A protein surface that mixes oily and charged side chains poses a chemical problem: a binder has to cover the oily ones without stranding the charges away from water. Our target is a PIN domain-containing protein from Clostridium, possibly just one domain of it, and our design is a 71-residue minibinder.

Target sequence: MIYAIYKNKIYLANVRQSKVRLKTRVAELGFNELVDLAGNVHKDIFIKEVDMNDVDIIYEVEYRVLYRGNEYKCLKVAKETVDINYITIFTSDSDIANQCGFIKKEQFIFDKDVSLDEIDALIEIKKPILKFSHLKDQKIKIEQKNIRDYLSNIIE

Starting binder: DVFRFFSREEVIFYLLSARRKLPRFSPRTRRKFRRAWRAFRRALRTGDEETWRAVNSELNELEDRIFDEGI

The two are predicted to dock like this:
């Protein structure tokens, strides 16, 4: 997911040309209800379009999973991950997949569903993007005991 | 344009993650996802730069729709 910091607040974001679209679930000054391409009004989604030069930073969040002594890439995690109670890790390495019980899904794609209780830690990586790509990535290790609280507080 | 560019690994990550949410997509967004998925499978077979650029184009359009639907 992509985020922007705007006026000291973090928003879910996407980028169109030189504009940043900020999203919130709560009505705020300068945010308007989302009207989709079919003309439907989304009453729980509010959008503000701002100039790229008015945001403090734009970054993408990636995750890694520490599982049984190894670090893996994983599929997108969200608040709902608490309820489904697992994260899917993946590898393109067939030797790791065969030795560690991964399942082939597509050519060069092997995955495994691991419960939140089996995960040693979740690693959050904030990667600055676009005009901010010169800034360093920020990594935070979330220990197993804190994973569910972390996931519950993801901005969506 | 200043659009998000997806590496091959980021494409895989994005499409597999989006596939989980497929039942929650609107019919138009499901159609967009299927187009992106077909382009991805073509890119896996051929591996050429043009087919991977096509996947990137489909993912940027899909991302816009998912963002608008609040999924």

Every structure here, and every gain, loss or tie, is a computational estimate rather than a measurement. Each round mutates the template, the best binder so far. At the outset, the model cannot place the binder on the target with confidence.

Problem: What does E9L do? It swaps an acid in the binder's first helix, with no known partner, for an oily side chain.

Solution: It is predicted to impair binding. The placement stays uncertain, so contacts offer no explanation.

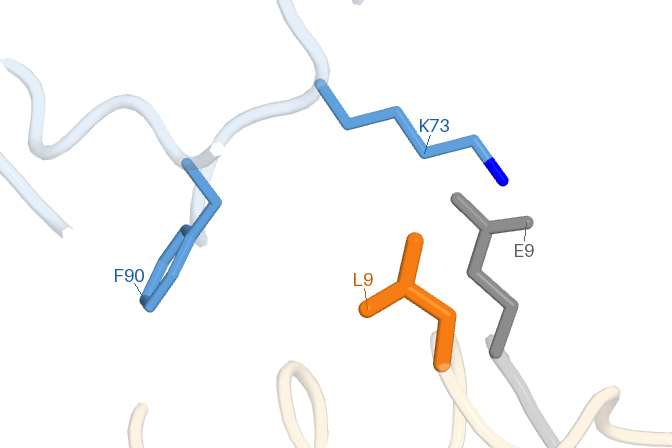
E9L near target K73 and F90, with the old side chain gray, the new one orange and target residues blue. Throughout, dashed lines are the polar contacts of just the one model drawn; the text goes by what most predictions agree on, which may be fewer bonds.

Problem: Can the binder spare two arginines, through R24G in helix 1 and R65H in helix 3? Neither has established contacts.

Solution: Predicted affinity decreases, and docking remains unresolved. Glycine may loosen the helix, but its effect is not isolated.

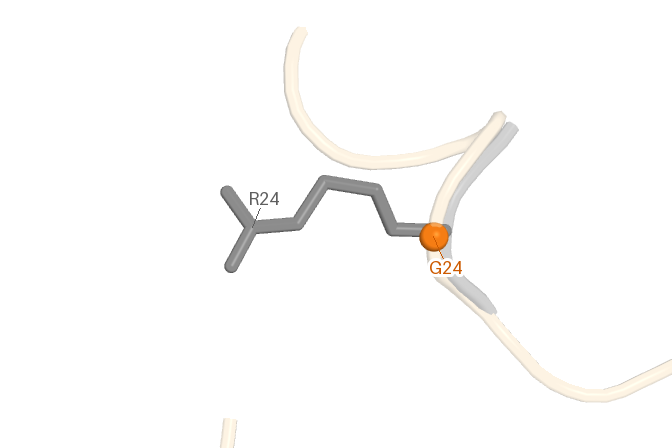
R24G, with the old binder laid onto the new pose.

Problem: What if two phenylalanines without known partners turn polar, with F3D in the opening loop and F67S in helix 3?

Solution: The pair is computed to be unfavorable, with no reliable interface to show why.

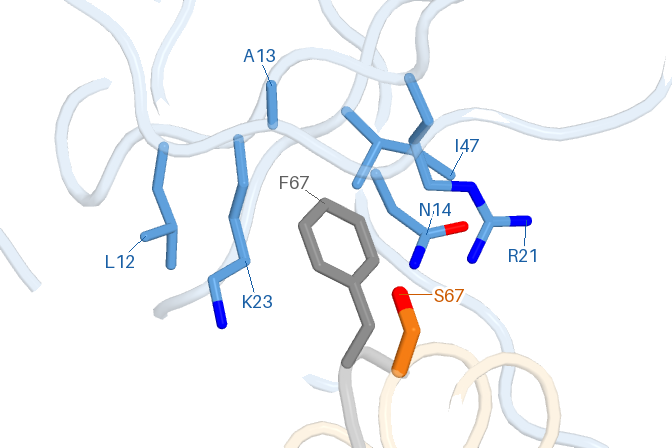
F67S beside target residues including L12, N14, R21 and I47.

Problem: How do R20N in helix 1 and F40H in helix 2 fare? Neither original residue can yet be assigned a contact.

Solution: This variant is less likely to bind, by the model. It gives up a charge and an oily ring, and either could matter.

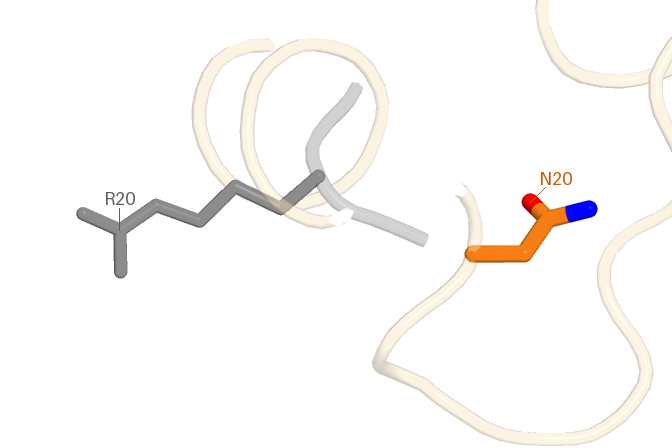
R20N, with the old binder laid onto the new pose.

Problem: What happens when F67S is paired with D1P at the binder's tip, again with no contacts to go on?

Solution: Predicted binding weakens, and the pose is still unsettled. Both F67S variants lose, though neither tests it alone.

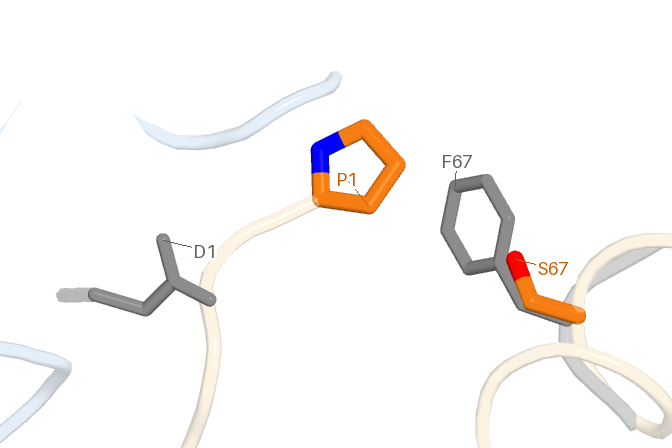
F67S and D1P, with the old binder laid onto the new pose.

Problem: What about L44M in helix 2 and N60Y in helix 3, two more positions without known partners?

Solution: Together they are predicted to improve binding, and both enter the template. A credible pose appears, with M44 against target F108 and binder Y60 making no lasting contact. Flexible methionine plausibly molds to the aromatic ring, though the credit cannot be divided.

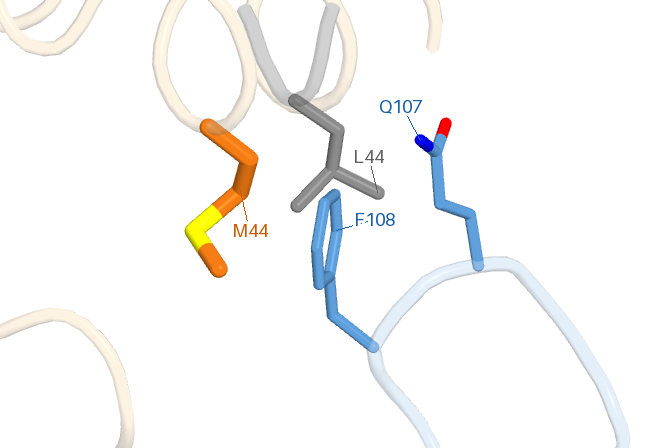
L44M beside target Q107 and F108.

Problem: Does V2N matter, when this loop valine has no stable hold on the target?

Solution: The mutation is computed to be unfavorable, and the pose becomes uncertain. Contacts do not explain this.

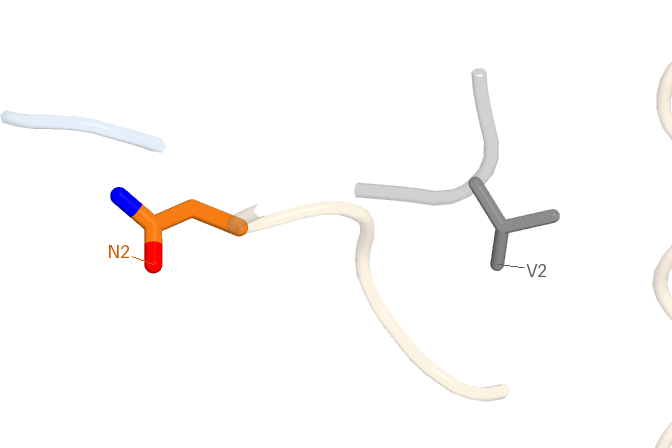
V2N, with the variant laid onto the earlier pose.

Problem: What follows from R19T and K21R in helix 1? R19 forms a salt bridge with target E106, while K21 sits near the like charge of target K76.

Solution: Predicted affinity falls, and the model loses confidence in the placement. Threonine cannot keep the bridge and arginine keeps the repulsion, so the pair probably gives something up without relieving anything.

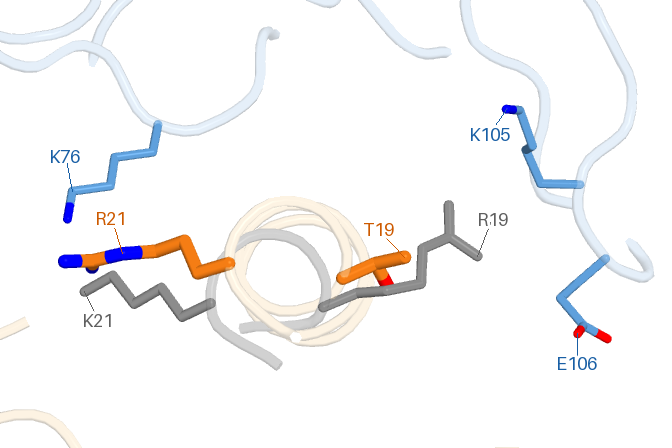
R19T and K21R with target K76, K105 and E106.

Problem: What if E10Q and R65Q neutralize two charges? E10, in helix 1, lies near the target's acidic E60 and E62, and R65 only grazes target L37.

Solution: The binder is more likely to bind, by the model, and both mutations are kept. Q10 hydrogen-bonds to both acids, while Q65 has no regular partner. Replacing repulsion with hydrogen bonds is a likely benefit, but the pose also shifts, bringing binder S17 against target K76 and binder R24 into a salt bridge with target E80.

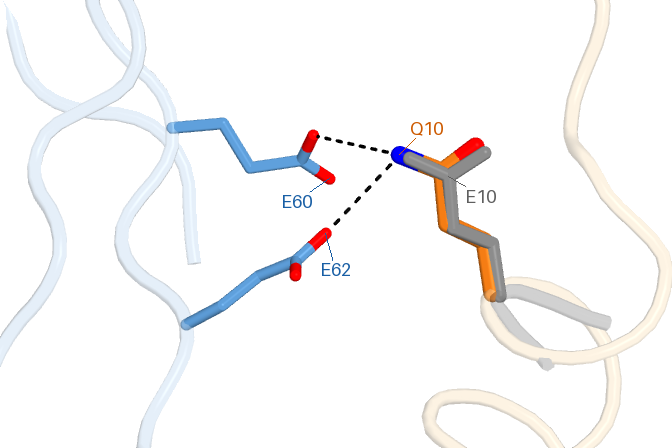
E10Q with target E60 and E62.

Problem: How does the template take R4Y and E9S? R4, in the opening loop, bridges to target E60 and touches I129, and E9 now bridges to target K73.

Solution: Predicted affinity drops sharply, and no dependable pose remains. Removing two salt bridges at once is a plausible cause.

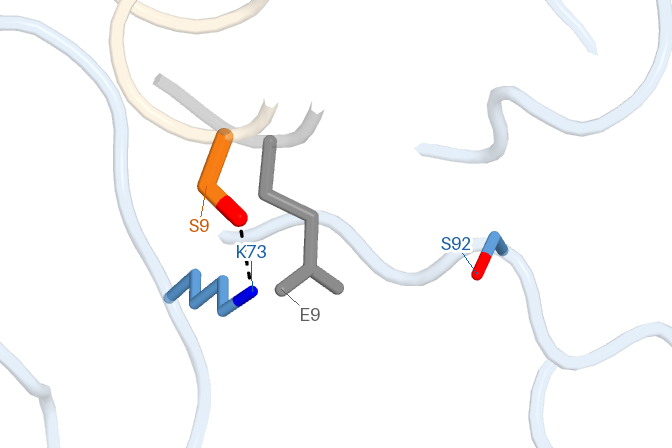
E9S near target K73 and S92.

Problem: What if R4E reverses that same arginine's charge, while W37L shrinks a helix 2 tryptophan resting on target E106?

Solution: The combination is computed to be favorable and becomes the template. E4 has no persistent contact, so the arginine's bridge is dispensable here, and L37 still meets target E106. The pose shifts: binder F13 and L16 gain target F90, and L16 also reaches K105, while binder E9 loses its bridge and S17 leaves target K76. Better oily packing may outweigh those losses.

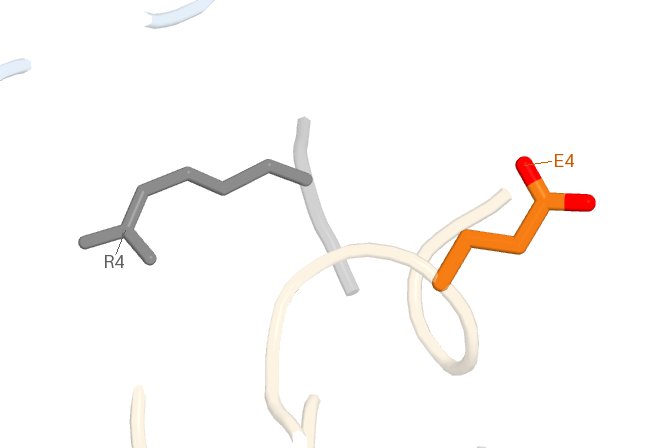
R4E, with the old binder laid onto the new pose.

Problem: What do S7N and L16A do? S7 is a loop residue with no settled contact, while L16 in helix 1 nestles among target L75, F90, K105 and I109.

Solution: They are predicted to impair binding severely, leaving the placement uncertain. Alanine is probably too small to fill the leucine's space, although S7N may contribute.

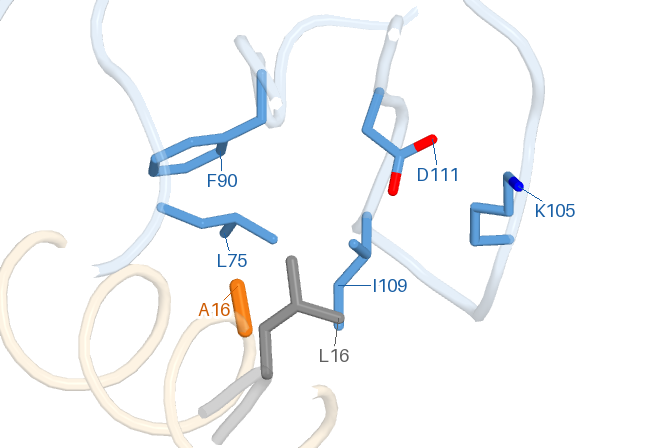
L16A among target L75, F90, K105, I109 and D111.

Problem: How do F5Y and F13D play out? F5, in the loop, touches target L130, and F13 in helix 1 covers target C74, L75, K76 and F90.

Solution: The variant is far less likely to bind, by the model. In a shifted pose, Y5 loses its hold and D13 retains only target L75. A short acid likely suits this oily patch poorly, though it is not tested alone.

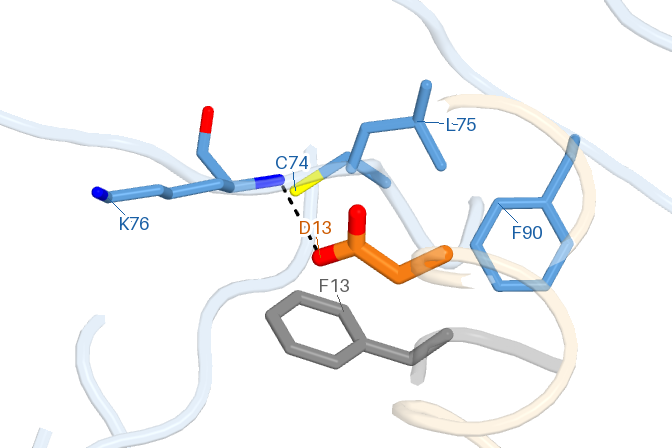
F13D with target C74, L75, K76 and F90.

Problem: What comes of two tyrosines, F40Y and E69Y? F40 lies against target F108 and I109, and E69 in helix 3 merely brushes target L34, D36, L37 and H42.

Solution: Predicted affinity decreases. The pose moves, and Y69 meets target M1. Y40 keeps target I109 and hydrogen-bonds to the backbone of Q107, but leaves F108. That bond may be a poor trade for ring contact.

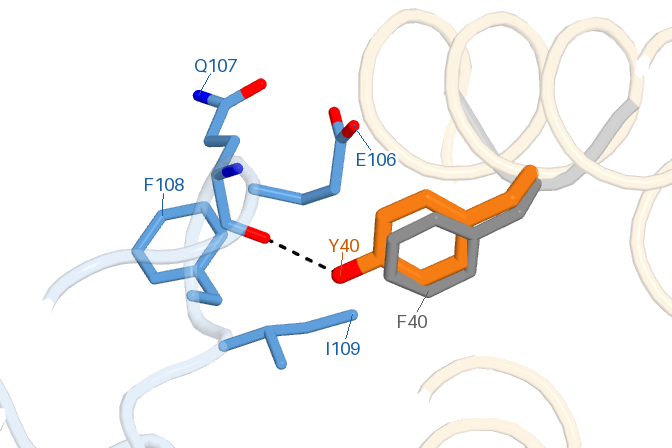
F40Y on the new pose with target E106, Q107, F108 and I109.

Problem: Can F13L and F67I replace rings with branched side chains? F13 spans its four target partners, and F67 rests on target N14, R21, K23 and I47.

Solution: Predicted binding is about the same, so the template stands. The binder shifts, I67 disengages and binder R41 gains target F108. L13 keeps target L75 and F90, suggesting that oily character matters more here than a ring.

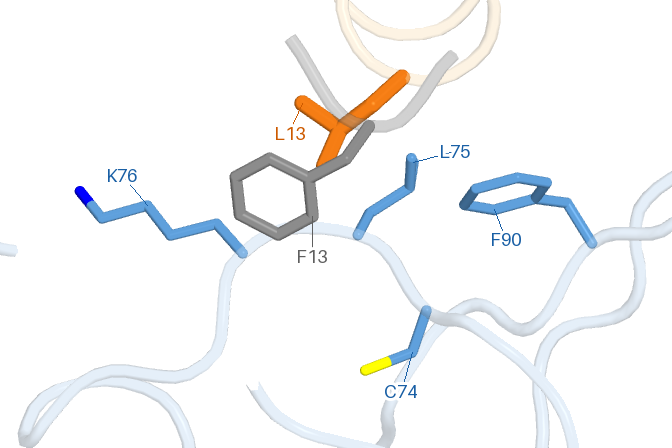
F13L with target C74, L75, K76 and F90.

Problem: What does shortening an acid with E9D do? E9 currently touches target K73 without a salt bridge.

Solution: It is predicted to improve binding and is carried forward. D9 keeps the contact and restores the bridge, probably because its shorter reach positions the charge better. The gain comes despite binder Q10 and Y14 losing hydrogen bonds to target E60.

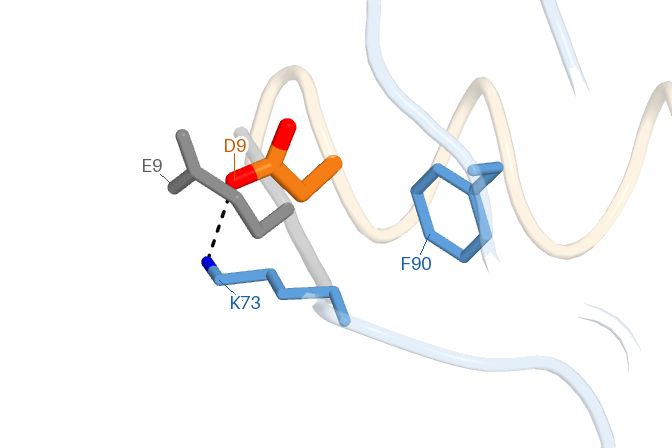
E9D near target K73 and F90.

Problem: Can a ring stand in for arginine with R20Y? R20 lies along target L75 and T88, hydrogen-bonds to T88 and bridges to D113.

Solution: The swap is computed to be strongly unfavorable, and the pose is no longer trustworthy. Arginine likely fits because it offers both a long stem for packing and a positive tip, which tyrosine lacks.

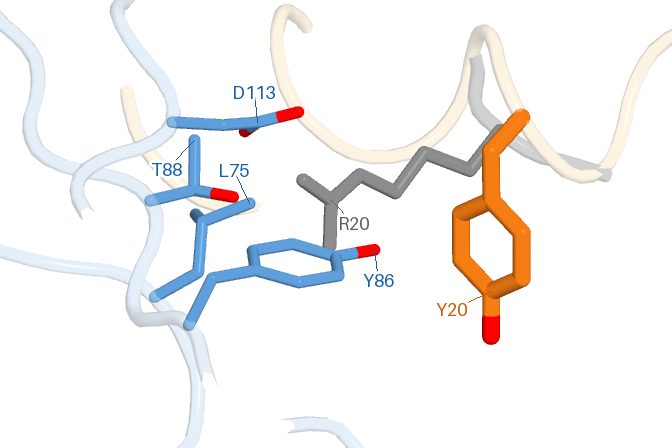
R20Y on the earlier pose with target L75, Y86, T88 and D113.

Problem: What about V2N together with F3M, at two loop positions with no regular target contact?

Solution: Predicted affinity is essentially unchanged, and the template stays. Neither new residue engages the target. The earlier cost of V2N may therefore depend on its context.

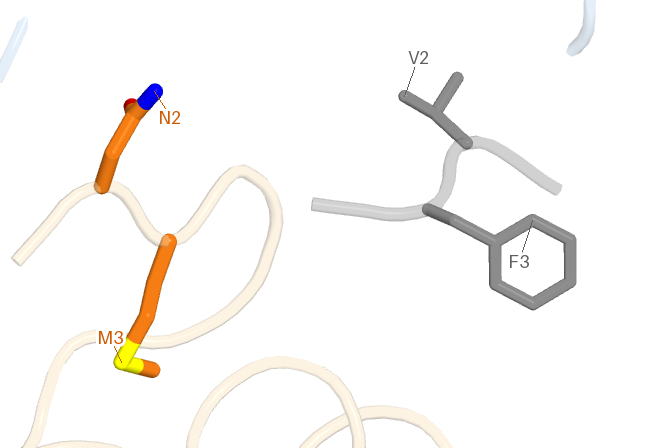
V2N and F3M, with the old binder laid onto the new pose.

The best design overall carries R4E, E9D, E10Q, W37L, L44M, N60Y and R65Q. It is far more likely to bind than the start, by the model, and its predicted interface is confident.

Final binder: DVFEFFSRDQVIFYLLSARRKLPRFSPRTRRKFRRALRAFRRAMRTGDEETWRAVNSELYELEDQIFDEGI

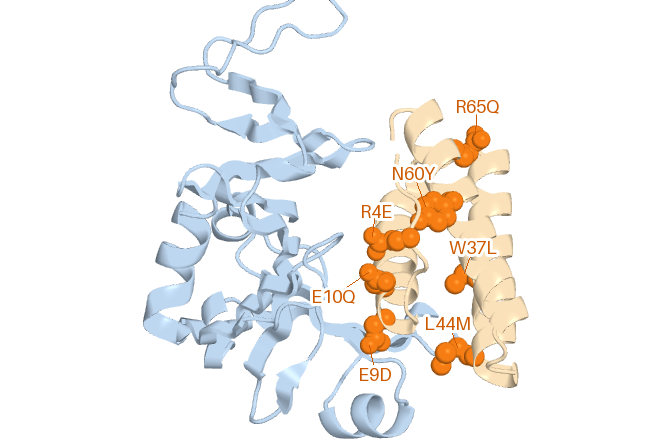
The final complex, with the target pale blue, the binder pale orange and the side chains that differ from the start as orange spheres.

For this target, the predictions favor an oily center edged by matched charges. On binder helix 1, I12, F13, L15 and L16 cover the patch formed by target L75, F90 and I109, with bulky hydrophobic side chains preferred at 13 and 16. Around them, the binder does best with a short acid at 9 for target K73, and arginines at 19 and 20 for target E106 and D113. Helix 2 surrounds target F108 with F40, M44, R41 and R45.

The predictions argue against tyrosine at binder position 20. Less firmly, since these were tested in pairs, they also discourage a charge at 13, a tiny side chain at 16, removing the positive charge at 19 and adding a hydroxyl to the ring at 40.